Side-chain chemistry of a minibinder against ribosomal protein uS5

The site considered here, on the small ribosomal subunit protein uS5 of Gammaproteobacteria, posed a problem of mixed chemistry. Its strands, loops and helices placed hydrophobic side chains among lysines and arginines, so that a binder had to cover oily surface while accommodating positive charge. All structures and effects on binding described below came from computation, and none was measured.

The target sequence was: MEFIEKLISIKRVSKTVKGGRIFSFSSLTVVGNQNGKVGFGYGKSKEAPISIQKSINNAYKNIIDIYINSNKSIYYESYGKYIKSKVLIKPSKGTGIIAGNTVRLIFQLSGIKNIITKIYGSTNPINVVKATIIAIKKIKSIQYLSRKRNKNIKYLLINK

The starting binder, of 63 residues, was: SQELIDLAADFIRWARQMIRELKADIRENQGYRVVVRALRGLLREHQADLRRSQRDYRDFKAQ

In silico complex, binder last:
Amino acid sequence: MEFIEKLISIKRVSKTVKGGRIFSFSSLTVVGNQNGKVGFGYGKSKEAPISIQKSINNAYKNIIDIYINSNKSIYYESYGKYIKSKVLIKPSKGTGIIAGNTVRLIFQLSGIKNIITKIYGSTNPINVVKATIIAIKKIKSIQYLSRKRNKNIKYLLINK
Amino acid sequence: SQELIDLAADFIRWARQMIRELKADIRENQGYRVVVRALRGLLREHQADLRRSQRDYRDFKAQ
Repeated sequence: MEFIEKLISIKRVSKTVKGGRIFSFSSLTVVGNQNGKVGFGYGKSKEAPISIQKSINNAYKNIIDIYINSNKSIYYESYGKYIKSKVLIKPSKGTGIIAGNTVRLIFQLSGIKNIITKIYGSTNPINVVKATIIAIKKIKSIQYLSRKRNKNIKYLLINK
Repeated sequence: SQELIDLAADFIRWARQMIRELKADIRENQGYRVVVRALRGLLREHQADLRRSQRDYRDFKAQ
């Protein structure tokens, strides 16, 4: 399965040290195979190209599964919070991806075609991505518990 | 629905803010060619996001 890599953010960060200022670059990248796997990574380096590559490498170490329903959406409404960023994600049908650019990239690379999202509080890209990932992980836990109780078929049909 | 209209308005506001920040970042990083190229790519993506959000806003209001 072919993974796609997309830069979300790159920033130059300055630090005051003894003797002056030094600069470094921090990069945020999302990777995904458009088939239920998506990952997010952060990288920092004194050289911008290296920070981007580190963010890509880090993203491949943090791949998670997202379970896609018959409407090419998520199975359950979910909510994630990280620091001051809160992200609500809701299943939908026929709407496309209703999201800002940062969250849209996550779901596009995961293979989701229909979803409604809302951001509350800070729109800082790093925090928004982390909040979104937390929301996605909660859905996986619900499906795991449902499967463990042998109710998988009926449970999946509720989302139709 | 009013909820979708409000969401589109929020996305327009956030896209405009991101575009302003990216334009400033490009100015501040003149001389770092790899960084400027990456920032211009991000700028194009957020400009497309703004256009999409504006279309969504109009479409949702027309319903």

The binder lay across the site as two helices joined by a loop. Its first helix reached the target's Ile98 to Gly100, Ile119 and Lys11, its loop met Arg12 and Phe25, and its second helix ran past Leu7 to Ile10 and on to Asn101. Every change was made in the binder and compared with the baseline, the best design up to that point.

The first trial changed Phe11 to His and Arg52 to Trp, and the variant was predicted to bind far worse. Phe11, in the first helix, had covered the target's Ile98, Ala99 and Gly100, while Arg52, in the second, had lain against the like-charged Arg104. No reliable complex emerged. A more polar ring at 11 or a bulky one at 52 could have been responsible.

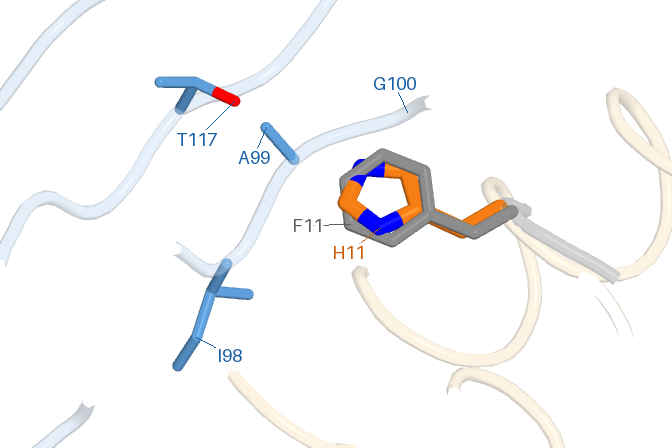
Phe11 to His beside the target's Ile98, Ala99, Gly100 and Thr117, with the old side chain gray, the new one orange and target residues blue. Here and below, any dashes link polar atoms that lie close in one sampled model; the text goes by what most predictions agree on, which may be fewer bonds.

Changing Leu42 to Gln was expected to hurt. This second-helix leucine had rested on the target's strand at Leu7, Ile8 and Ser9, and the variant could not be placed with confidence. An amide was probably a poor substitute for hydrocarbon against this largely nonpolar stretch.

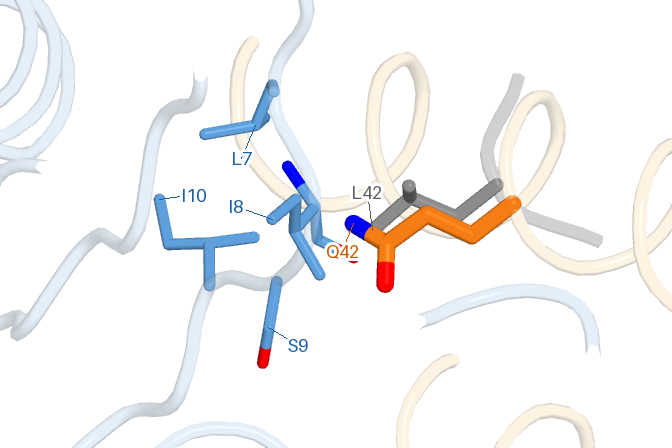
Leu42 to Gln, with the target's Leu7, Ile8, Ser9 and Ile10.

With Phe11 to Leu and Lys61 to Arg, the design was predicted to bind better, and it became the baseline. Leu11 kept the contacts with the target's Ile98 and Ala99 but gave up Gly100, while neither residue at 61 touched the target consistently. A better fit of the smaller hydrophobic side chain was plausible, although the two changes were not separated.

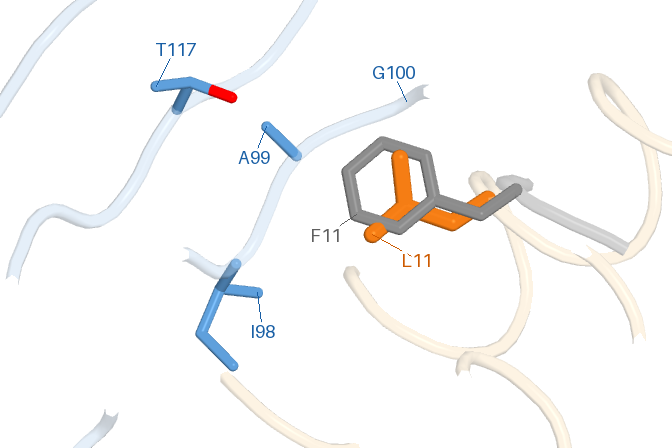
Phe11 to Leu, with the target's Ile98, Ala99, Gly100 and Thr117.

The fourth trial combined Leu11 to Asp with Glu45 to Lys, which was expected to hurt greatly. Leu11 had lain on the target's Ile98 and Ala99, and Glu45, in the second helix, had only brushed Lys6, Leu7, Asn101 and Leu105. The variant's position was uncertain. A carboxylate on a nonpolar patch and a positive charge near Lys6 were both possible causes.

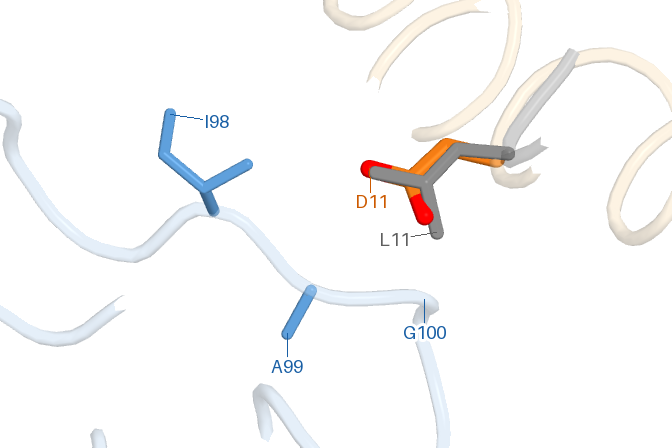
Leu11 to Asp, overlaid on the earlier design's pose, with the target's Ile98, Ala99 and Gly100.

For Val34 to Asp, the prediction was worse binding. Both side chains, near the start of the second helix, touched the target's Pro49. The contact thus survived, but a carboxylate presumably paid for shedding water against a proline ring that offered no hydrogen bond in return.

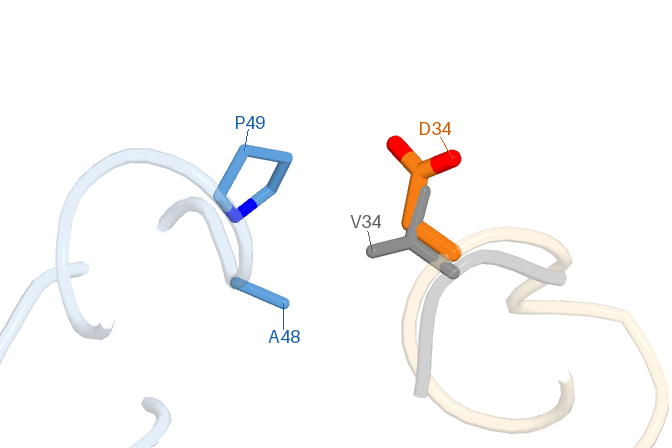
Val34 to Asp, with the target's Ala48 and Pro49.

A variant carrying Leu11 to Ala and Leu42 to Ser was predicted to bind much worse. The leucines had covered separate patches of the target, Ile98 and Ala99 for one and Leu7 to Ser9 for the other. Shortening both left no dependable binding arrangement, probably because too much hydrophobic contact was removed at once.

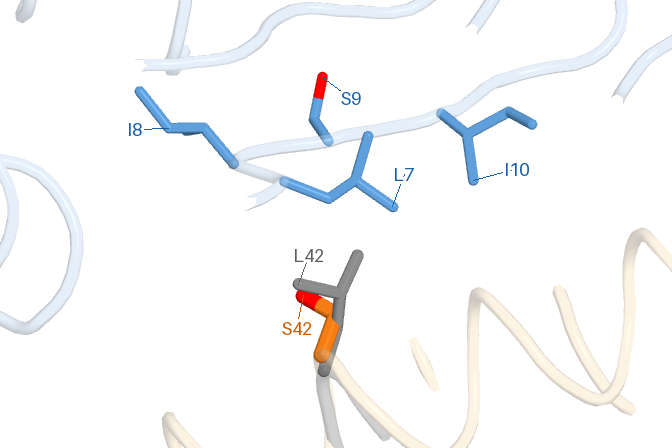
Leu42 to Ser, overlaid on the earlier design's pose, with the target's Leu7 to Ile10.

Trp14 to Ser, made together with Leu39 to Phe, was expected to hurt badly. Trp14, in the first helix, had met the target's Gly100, Ile119 and Thr123, whereas serine made no lasting contact. Phe39 touched Ile10 as leucine had. Elsewhere, the binder's Tyr32 and Asp49 lost their contacts with Arg12 and Asn101, though Asn29 gained a hydrogen bond to Arg12 and Phe60 reached Ile98. Either change might have shifted the binder unfavorably.

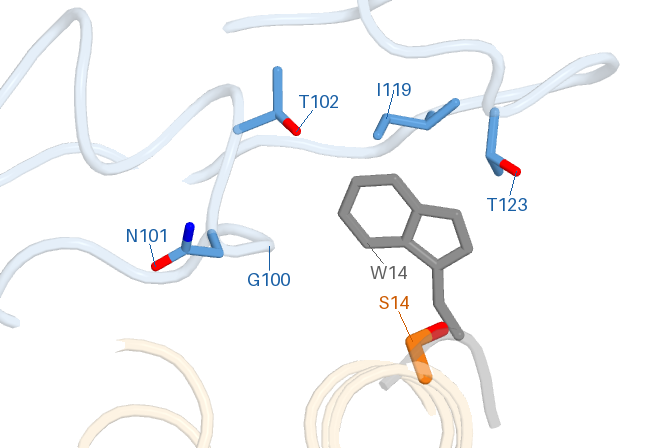
Trp14 to Ser, with the target's Gly100, Asn101, Thr102, Ile119 and Thr123.

In the eighth trial, Val35 to Met and Asp56 to Trp were together expected to help, and both were carried forward. Val35 had touched only the target's Phe25, but the longer, flexible methionine also reached Ile10, Lys11 and Arg12. Further along the second helix, Asp56 had grazed Ile98, whereas tryptophan lay against both Ile97 and Ile98. The binder's Asn29 also gained a hydrogen bond to Arg12 and Val34 reached Ala48, while Leu11 lost Ile98. Broader nonpolar contact was the likely benefit, with the share of each change unknown.

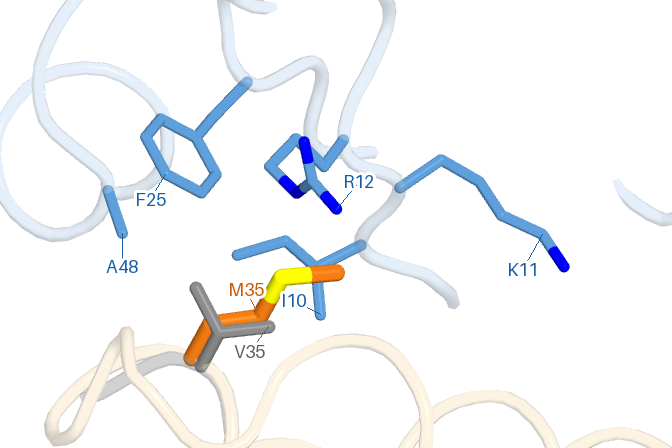
Val35 to Met, with the target's Ile10, Lys11, Arg12, Phe25 and Ala48.

Changing Tyr32 to Asp and Glu45 to Asp gave a design predicted to bind far worse. The loop tyrosine had leaned on the target's Arg12 and Phe25, but aspartate scarcely reached Phe25, and Asp45 retained only a faint contact with Asn101. The links from Asn29 to Arg12 and from Val34 to Ala48 also vanished. An aromatic face may have suited Arg12 better than a short acid, although the shortening at 45 could have contributed.

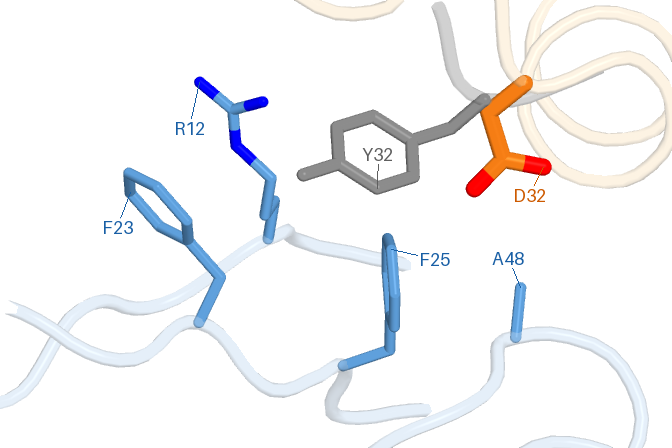
Tyr32 to Asp, with the target's Arg12, Phe23, Phe25 and Ala48.

Asp25 to Glu with Glu45 to Met left predicted binding about the same, and the baseline stood. Glu25, in the first helix, preserved the salt bridge to the target's Lys11 and also lay along its side chain. Met45 exchanged glutamate's glancing contacts for a firmer one with Leu105. Neither addition brought an evident net gain.

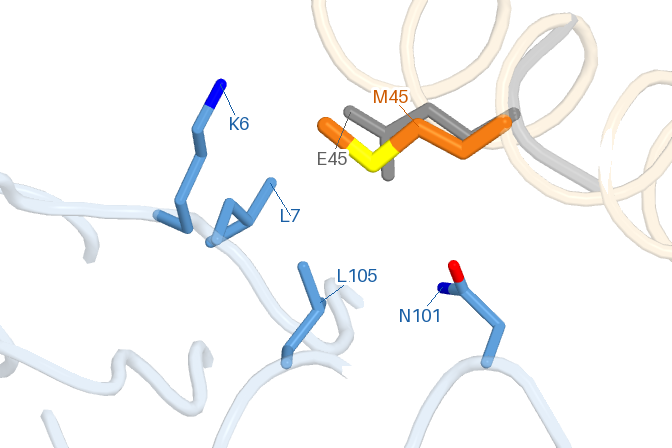
Glu45 to Met, with the target's Lys6, Leu7, Asn101 and Leu105.

The pairing of Ala38 to Ser and Asp49 to Ser was expected to hurt severely. Both lay in the second helix, where Ala38 had just reached the target's Leu7 and Ile10 and Asp49 had sat against Gly100 and Asn101. The resulting complex was poorly defined. Losing the aspartate's closer contact seemed the likelier cause, but this trial could not establish that.

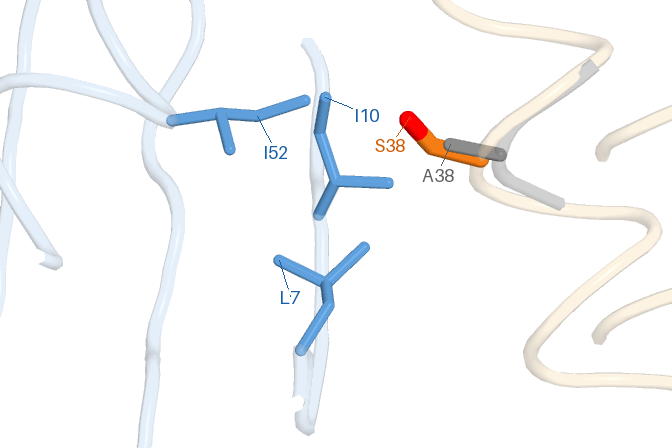
Ala38 to Ser, overlaid on the earlier design's pose, with the target's Leu7, Ile10 and Ile52.

In the twelfth trial, Leu11 to Ala and Phe60 to Arg led to a prediction of much worse binding. Leu11 had touched the target's Ala99, and Phe60, near the binder's C terminus, had skimmed Ile98. The variant found no convincing placement. Both changes withdrew hydrophobic surface from the same target loop, so either may have mattered.

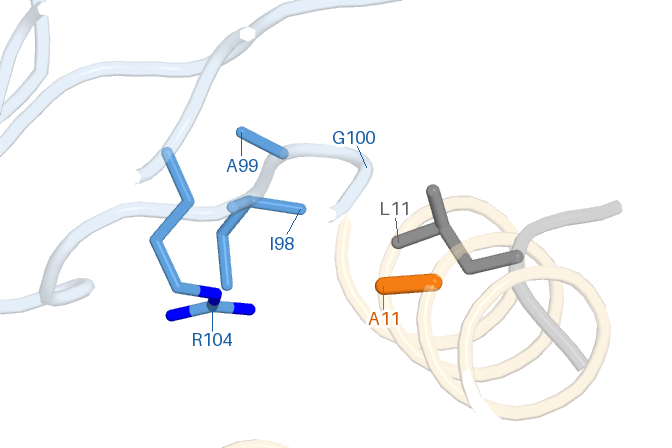
Leu11 to Ala, with the target's Ile98, Ala99, Gly100 and Arg104.

Trp14 to Gln, made alone, was predicted to bind better and became the baseline. Tryptophan had contacted the target's Ile119 and Thr123, while glutamine kept only Thr123, so the contacts at this position did not explain the gain. The large ring was evidently dispensable, and the earlier result with serine might have reflected its shortness or the accompanying Phe39.

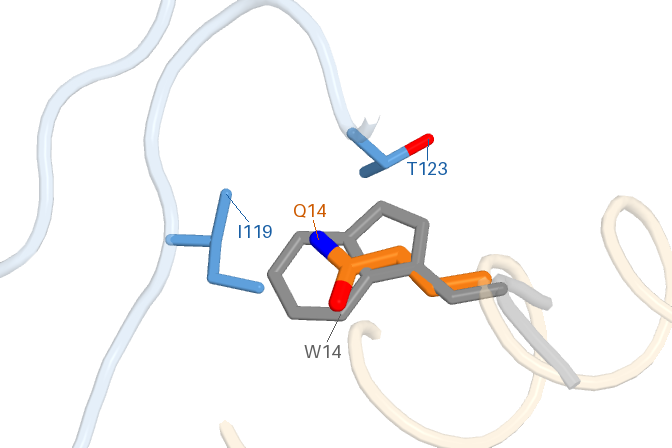
Trp14 to Gln, with the target's Ile119 and Thr123.

Glu45 to Met was then tried by itself and was expected to hurt considerably. In this baseline, Glu45 formed a hydrogen bond to the target's Asn101, which methionine merely touched. New interactions of the binder's Tyr32 with Arg12 and Leu42 with Ser9 did not compensate. The contrast with the tenth trial, where Glu45 had no such bond to lose, suggested that the cost depended on the hydrogen bond being present.

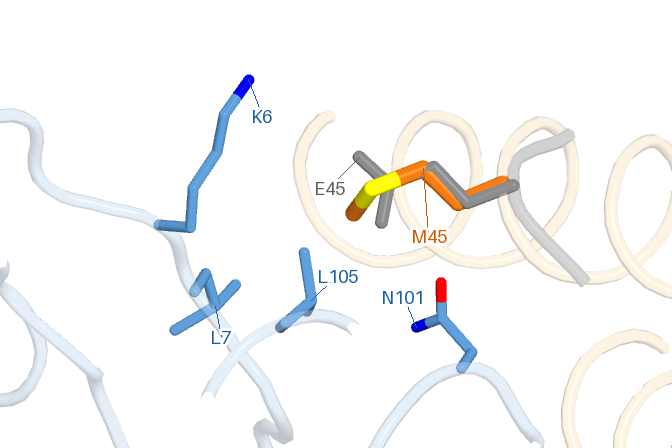
Glu45 to Met, with the target's Lys6, Leu7, Asn101 and Leu105.

With Asp49 to Ser alone, the binder was predicted to bind far worse. Aspartate had nestled against the target's Gly100 and Asn101 and formed a hydrogen bond to the Asn101 backbone, and the serine variant had no trustworthy fit. A short, neutral hydroxyl probably could not replace the carboxylate, which may also have accounted for the eleventh trial.

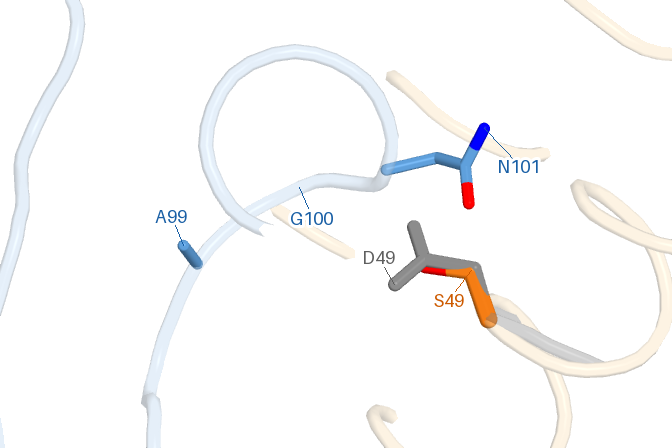
Asp49 to Ser, with the target's Ala99, Gly100 and Asn101.

Asp25 to Glu on its own was expected to make little difference and was not retained. Both acids formed a salt bridge with the target's Lys11, and glutamate's extra contact with that lysine brought no clear benefit. The flexible lysine apparently accommodated either length.

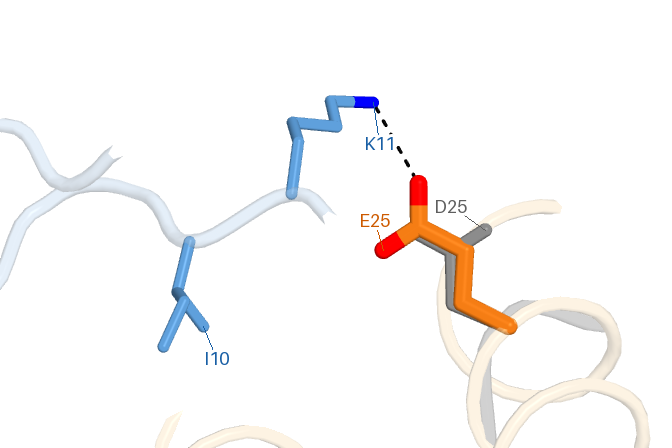
Asp25 to Glu, with the target's Ile10 and Lys11.

The best design overall came from the thirteenth trial and carried Leu11, Gln14, Met35, Trp56 and Arg61. It had a confidently modelled interface and was predicted to bind far better than the starting design.

Its sequence was: SQELIDLAADLIRQARQMIRELKADIRENQGYRVMVRALRGLLREHQADLRRSQRWYRDFRAQ

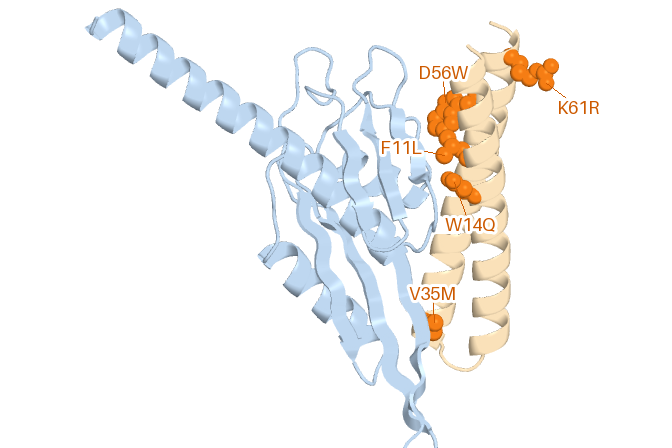
The final complex, with the target pale blue, the binder pale orange and side chains that differ from the start as orange spheres.

The predictions favored nonpolar binder residues over the target's nonpolar patches. Single changes supported Leu42 against Leu7 and Ile8, and Val34 against Ala48 and Pro49. Paired changes pointed, less decisively, to Leu11 on Ala99, Tyr32 and Met35 around Arg12 and Phe25, and Trp56 on Ile97 and Ile98. Bulk was not favored everywhere, since glutamine was preferred to tryptophan at binder position 14, beside Thr123.

Among polar contacts, the predictions favored Asp49 and Glu45 as hydrogen-bonding partners for the target's Asn101, and accepted either acid at position 25 opposite Lys11. They argued against polar side chains at 34 and 42, against giving up the carboxylates bonded to Asn101 and, more tentatively, against small or polar residues at 11 and a short acid at 32.